The starting design was a 125-residue nanobody modelled against an Activator of Hsp90 ATPase 1 family protein. Its CDR3 paired with a target β-strand, its CDR2 lay against a helix and the C-terminal tail, and its CDR1 touched the neighbouring sheet.

Target: MAQEPVFQYTHVEAGLVENVVLRPTESSETYPSGWKYTLHLGTLEDLTLVRFDNAHEDTKGHEHHTAAGDVDDVTFPGMEELLVDFWASADEYWEAVGGDPPRPY

Starting design: EVQLVESGGGVVQPGGSLRLSCAASGFTFSDYAMSWVRQAPGKGPEWVSSIFQFFGRTLYADSVKGRFTISRDNSKNTLYLQMNSLRPEDTALYYCARDIWIMTGGEPYHHFDHSSQGTLVTVSS

Backbone model:
């Protein structure tokens, strides 16, 4: 079971929800990356626009979900680079709605 | 068995400097944000500074900006606070804390799930 989050936030603005949860893990069989994470941007009506997660890393790896409904298997680049990639993708939507999520970093 | 052990406190004259250290064990240090907190006599705890586990990000209370520098050495599992230009109002018990950042629907806040016992810094002539 993953540990408590070491970092998490939720931001809701202009009909969008950005949610990030990072949990370190000690189980290399279940989470070879050493992390259990969810990086999510969606609508208040549960439509996913951008998501990266590894809920089932041991069987499904690192997943990237797009607004078009694609589910891509991606190589884990490290937690910092993944955050940068997620924020870059999410910011295209935030710019479109005029939002400005206050990221803690 | 998370352990945080600080050192480096003492008595110093106004304008002086001290460097505090905090040795961490029992957890993966590099995965966590870390903070320094101080408590002056008769006052509640006051957040001083934080260093995040990502991007080299540091934060400071306005009262210490430009005078204090937080740093970490992940290879030594050690957190540091360099305190320069010390003032009498910096007198306090200083402790380090493991910090979990939480922000839901508003302002961010620190959640300190483990803290050290503290080291006394006294700034007086």
């Amino acid at each position: 079971m993953a540990q408590e989050p070491v970092f998490q936030y939720t931001h809701v603005e202009a009909g969008l929800v950005e949610n990030v949860v990072l949990r370190p893990t000690e189980s290399s069989e279940t989470y070879p990356s050493g992390w259990k994470y969810t990086l999510h941007l969606g609508t208040l009506e549960d439509l996913t626009l951008v998501r990266f997660d590894n809920a089932h890393e041991d069987t499904k790896g690192h997943e990237h979900h797009t607004a078009a409904g694609d589910v891509d298997d991606v190589t884990f680049p490290g937690m910092e680079e993944l955050l940068v990639d997620f924020w870059a993708s999410a910011d295209e939507y935030w710019e479109a709605v005029g939002g400005d999520p206050p990221r803690p970093y | 068995e998370v352990q945080l052990v600080e050192s480096g406190g003492g008595v110093v004259q106004p304008g002086g400097s001290l460097r505090l250290s905090c040795a961490a064990s029992g957890f993966t240090f590099s995965d966590y944000a870390m903070s320094w907190v101080r408590q002056a006599p008769g006052k509640g705890p006051e957040w001083v500074s934080s260093i995040f586990q990502f991007f080299g990000r540091t934060l400071y209370a306005d009262s210490v900006k430009g005078r204090f520098t937080i740093s970490r050495d992940n290879s030594k599992n050690t957190l540091y606070l360099q305190m320069n230009s010390l003032r009498p109002e910096d007198t306090a018990l200083y402790y380090c804390a493991r910090d979990i950042w939480i922000m839901t629907g508003g302002e961010p806040y620190h959640h300190f799930d483990h803290s050290s016992q503290g080291t006394l810094v006294t700034v007086s002539s």

Residues are numbered sequentially along each chain, not by an antibody scheme. All structures and binding effects described here were computed, and none was measured.

Binder Trp101 and Met103 made backbone hydrogen bonds to the target strand at Gln8 and Thr10, while binder Phe54 and Phe55 covered the helix between Met79 and Trp87. Each mutant was made from, and compared with, the best design so far, called the reference.

Y32A removed a CDR1 tyrosine that hydrogen-bonded to target Gln3 and rested on Val6. The mutant ranked lower. Alanine made no steady contact, probably because it was too short to reach either partner.

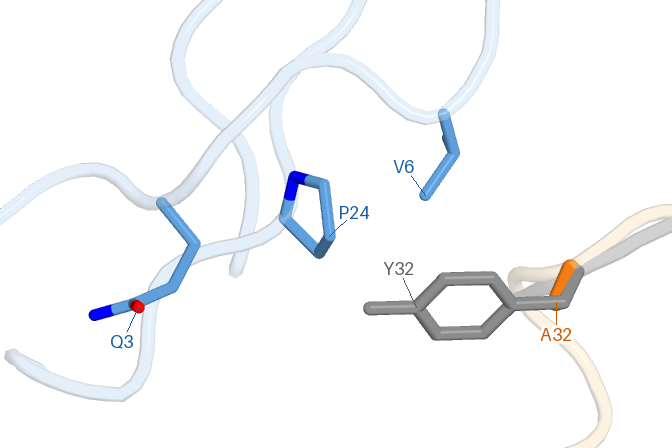
Y32A near target Gln3, Val6 and Pro24, with the old side chain gray, the new one orange and target residues blue. In every panel, a dashed line is a polar contact in that particular model; the text goes by what most predictions agree on, which may be fewer bonds.

W101F changed a CDR3 residue that lay against target Phe7 and Pro104 and paired with the Gln8 backbone. Predicted affinity rose, and this mutant became the reference. Phe101 kept those contacts and added a backbone hydrogen bond to Val6, while binder Thr104 reached target Thr10. The smaller ring may have let the strands pair more closely.

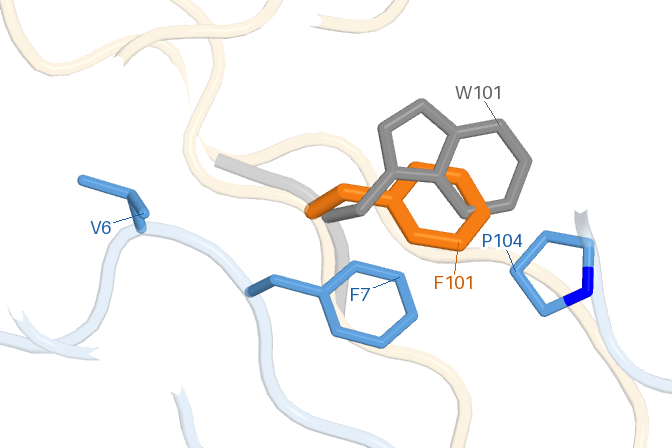
W101F with target Val6, Phe7 and Pro104.

F101Y added a hydroxyl to that same ring beside target Phe7 and Pro104. The modelled interaction got weaker. Binder Gln53 gained a hydrogen bond to target Tyr105, but the Val6 backbone bond and the Thr104 contact disappeared. This largely nonpolar site seemed to accommodate a plain ring better.

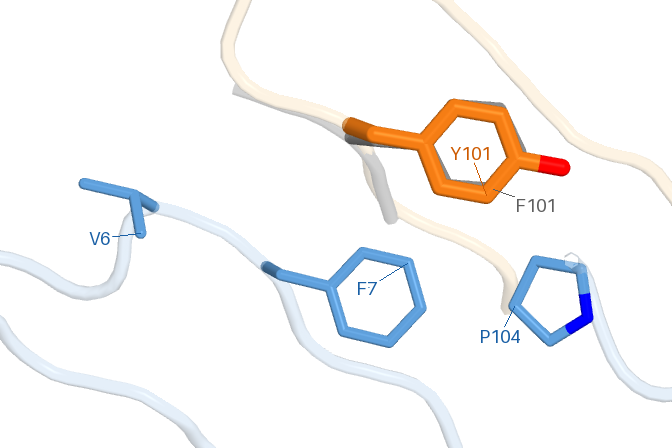
F101Y with target Val6, Phe7 and Pro104.

Y32T put a short, branched side chain in place of the tyrosine touching target Gln3 and Val6. Predicted affinity fell sharply. Threonine still met Val6 but lost the Gln3 hydrogen bond, and CDR3 lost both its Val6 backbone bond and the Thr104 contact. As with alanine, insufficient reach was a plausible cause.

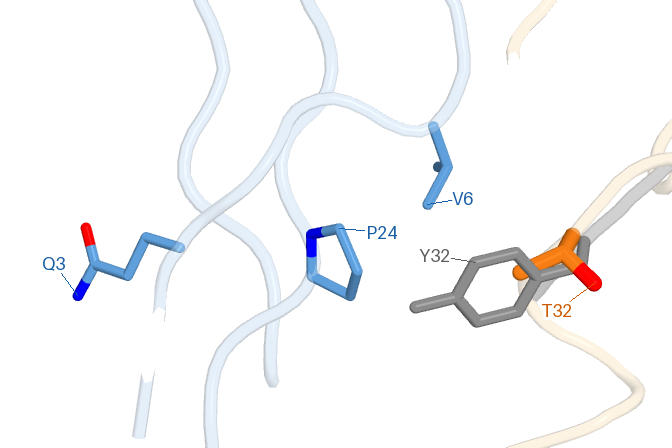
Y32T beside target Gln3, Val6 and Pro24.

F55E replaced a ring that touched target Glu80, Leu83, Val84, Trp87 and Tyr105. The mutant ranked far lower. Glu55 retained the backbone hydrogen bond to Glu80 but packed against only Glu80 and Val84, and neighbouring contacts with the target's tail rearranged. The likely costs were lost hydrophobic packing and a negative charge close to that of Glu80.

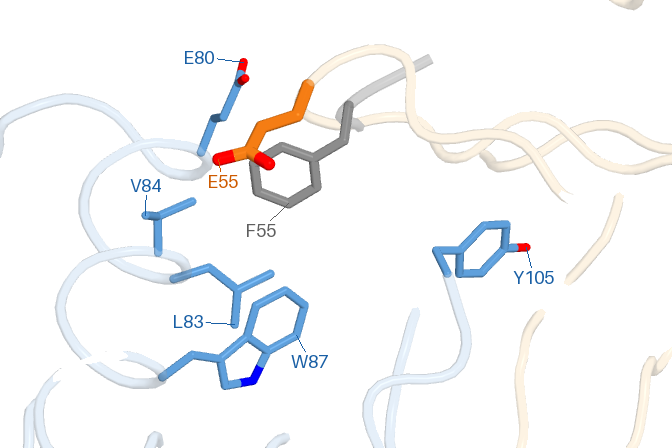
F55E among target Glu80, Leu83, Val84, Trp87 and Tyr105.

Q53Y altered a CDR2 glutamine that only grazed target Val6, Phe7, Glu80 and Tyr105. It was predicted to weaken binding greatly. The complex could not be modelled with confidence, so no contacts were available to explain the result.

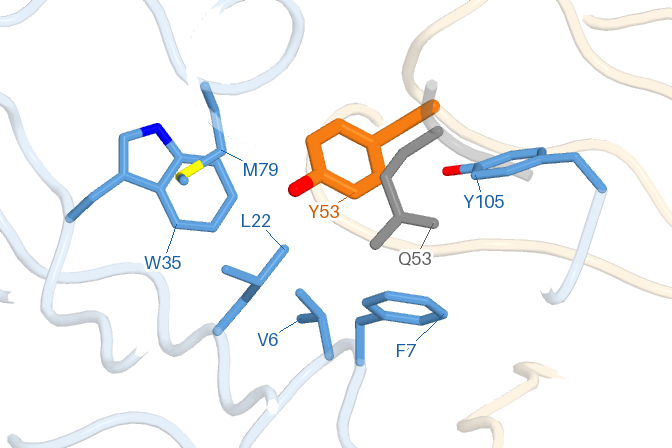
Q53Y near target Val6, Phe7, Leu22, Trp35, Met79 and Tyr105.

F101R exchanged the ring against target Phe7 and Pro104 for a flexible, charged side chain. The modelled interaction became much weaker. Arg101 merely brushed the strand, without the backbone bonds to Val6 and Gln8, and binder Met103 and Thr104 each lost a contact. Ring packing had probably helped hold the backbone in place for pairing.

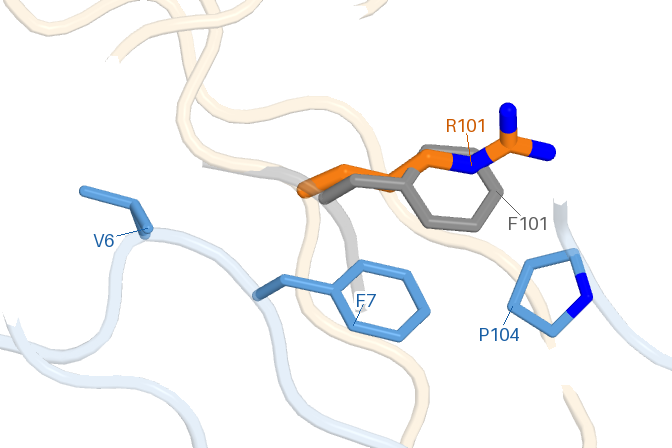
F101R with target Val6, Phe7 and Pro104.

F55W enlarged the ring lying on target Glu80, Leu83, Val84, Trp87 and Tyr105. Predicted affinity fell. Tryptophan kept all of these partners except Val84. Elsewhere, binder Ile102 gained target Gln8, but binder Phe52 and Arg57 lost interactions with target Pro104, and Phe101 lost its Val6 bond. The extra bulk may have shifted how the nanobody sat.

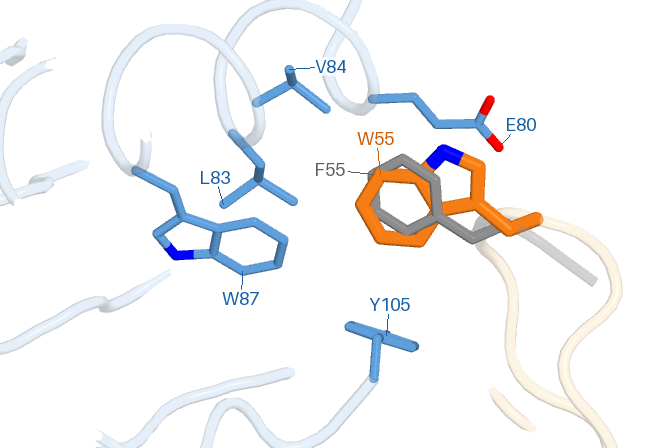
F55W among target Glu80, Leu83, Val84, Trp87 and Tyr105.

Q53L made a hydrophobic residue of the glutamine that skimmed target Val6, Phe7, Glu80 and Tyr105. This mutant ranked far below the reference. Leu53 reached target Trp35, but binder Phe52 lost target Pro104, Phe101 lost its Val6 bond, and Thr104 lost Thr10. The local gain apparently came at the expense of the surrounding fit.

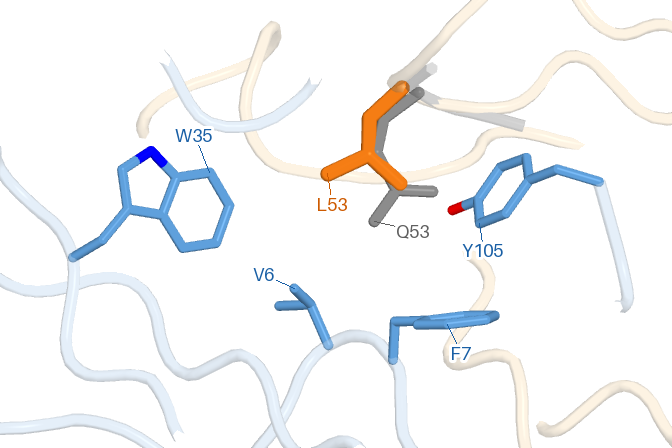
Q53L near target Val6, Phe7, Trp35 and Tyr105.

F52M substituted a flexible side chain for a ring touching target Phe7, Pro104 and Tyr105. Predicted affinity was about the same, and the reference stayed. Met52 kept Phe7 and Tyr105, and binder Gln53 gained a hydrogen bond to Tyr105, perhaps offsetting the loss of Pro104.

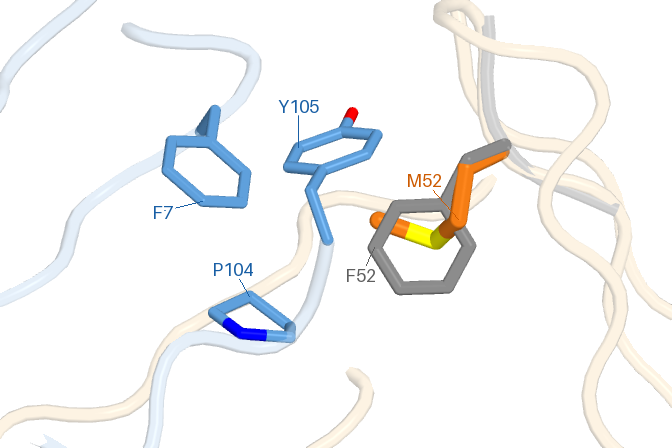
F52M beside target Phe7, Pro104 and Tyr105.

D31Y replaced a CDR1 aspartate resting on target Pro24 and Trp35. The mutant ranked about level with the reference and was not kept. Tyrosine held both contacts and added target Gly34, suggesting that extra surface here was worth little.

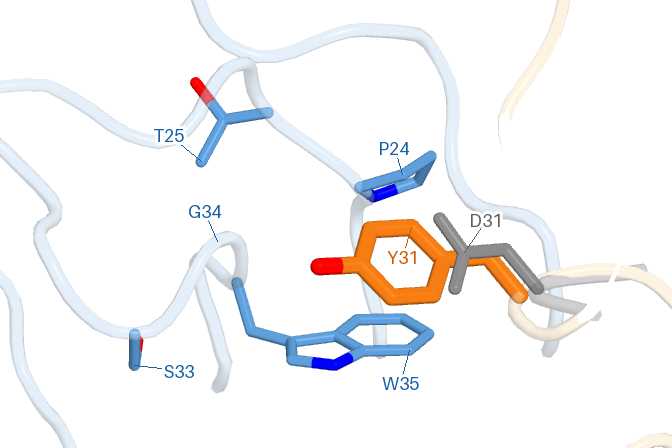
D31Y near target Pro24, Thr25, Ser33, Gly34 and Trp35.

Q53W placed the largest side chain where glutamine had lightly touched target Val6, Phe7, Glu80 and Tyr105. Predicted affinity fell steeply. As with tyrosine, no reliable arrangement of the complex emerged, so contacts could not explain the loss. Taken together, the three substitutions suggested that this position tolerated bulkier, less polar residues poorly.

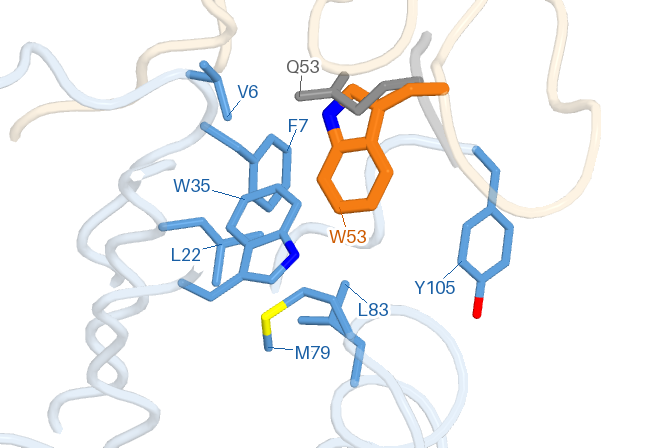
Q53W near target Val6, Phe7, Leu22, Trp35, Met79, Leu83 and Tyr105.

F55G removed the side chain covering target Glu80, Leu83, Val84, Trp87 and Tyr105. It was predicted to weaken binding. Gly55 kept only the backbone bond to Glu80, while binder Phe52 picked up Leu83 and contacts with the tail rearranged. The penalty was milder than for glutamate, consistent with losing the packing without adding charge repulsion.

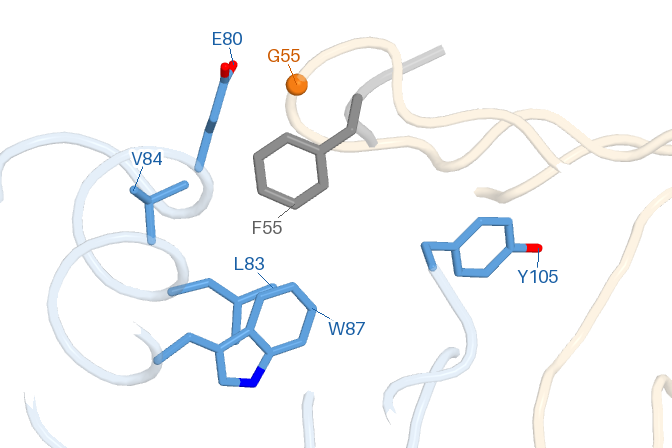
F55G among target Glu80, Leu83, Val84, Trp87 and Tyr105.

G105N gave a polar side chain to a CDR3 position that had no lasting contact with the target. The modelled interaction got stronger, and the mutant became the reference. Asn105 formed a backbone-to-backbone hydrogen bond with target Thr10 and also bonded to the Val12 backbone. Binder Ile102 gained target Gln8, although Met103 lost its packing against target Pro102, as did Thr104 against Thr10. Extending the hydrogen bonds along the strand probably outweighed those losses.

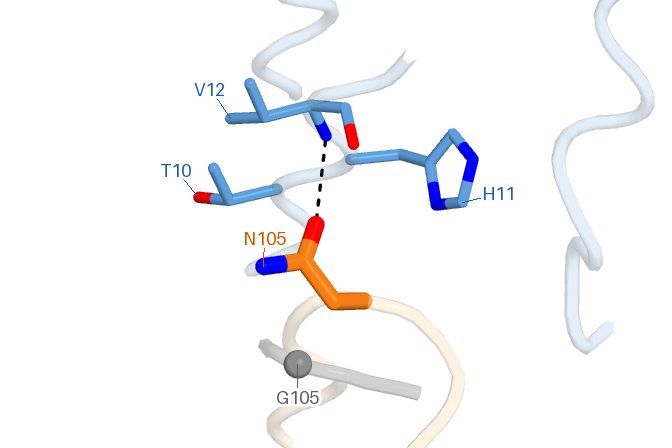
G105N beside target Thr10, His11 and Val12.

I100L moved the branch point of a CDR3 side chain resting on target Val6. It was predicted to strengthen binding and was carried into the reference. Leu100 kept Val6 and also reached target Glu4, so its shape may have better suited the start of the strand.

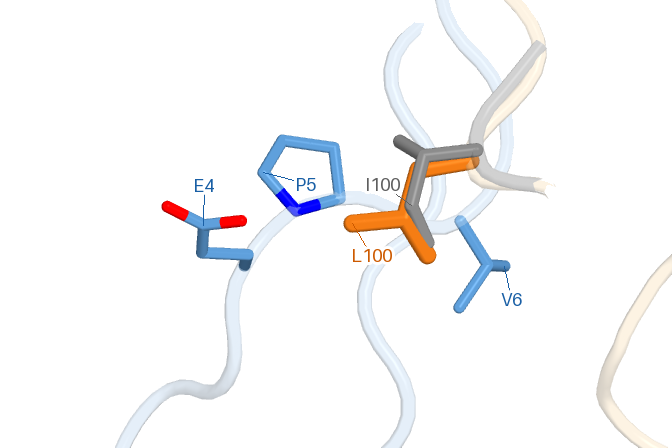
I100L beside target Glu4, Pro5 and Val6.

D31M swapped the aspartate against target Pro24 and Trp35 for an uncharged, flexible residue. Predicted affinity was essentially unchanged, and the mutation was not kept. Methionine touched the same two partners. Binder Phe54 gained target Leu22 and Leu83, and binder Arg57 bonded to the backbone of target Tyr105, but these additions did not show in the ranking.

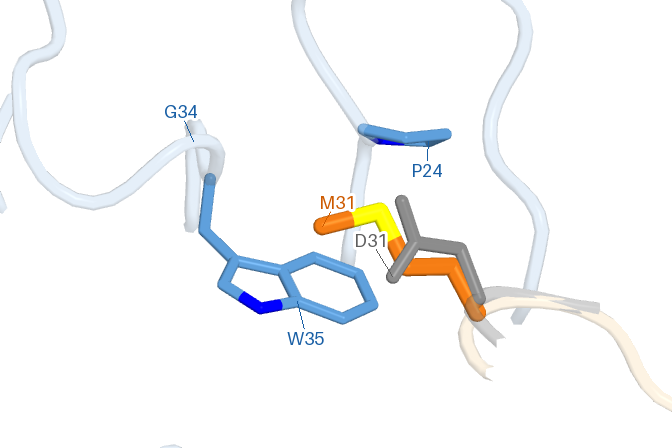
D31M near target Pro24, Gly34 and Trp35.

The best design overall carried W101F+G105N+I100L, all in CDR3. It ranked far higher than the starting design, and its interface was modelled with confidence.

Final design: EVQLVESGGGVVQPGGSLRLSCAASGFTFSDYAMSWVRQAPGKGPEWVSSIFQFFGRTLYADSVKGRFTISRDNSKNTLYLQMNSLRPEDTALYYCARDLFIMTNGEPYHHFDHSSQGTLVTVSS

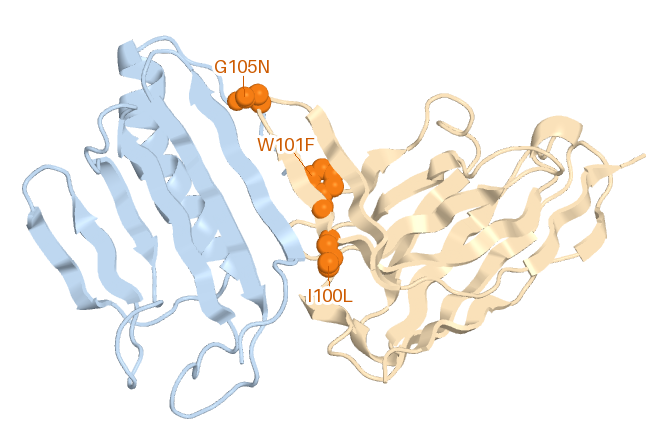
The final complex, with the target pale blue, the binder pale orange and the side chains changed by W101F+G105N+I100L as orange spheres.

Against this target, the predictions favored a CDR3 that hydrogen-bonded along the strand from Val6 to Val12, through binder Phe101, Met103 and Asn105. Position 101 did best with a plain phenyl ring against target Phe7 and Pro104, less well with tryptophan or tyrosine, and far worse with arginine. Leucine was preferred to isoleucine at 100, and asparagine to glycine at 105.

The predictions also favored keeping binder Phe55 on the helix's hydrophobic face, Tyr32 beside target Val6, and Gln53 despite its sparse contacts. Binder Phe54 and Arg57 contacted the target too, but were never varied. Position 31 accepted tyrosine or methionine, and 52 accepted methionine, without gain. The changes to avoid were short side chains at 32, bulky or hydrophobic ones at 53, and removing or enlarging the ring at 55, above all replacing it with a negative charge next to target Glu80.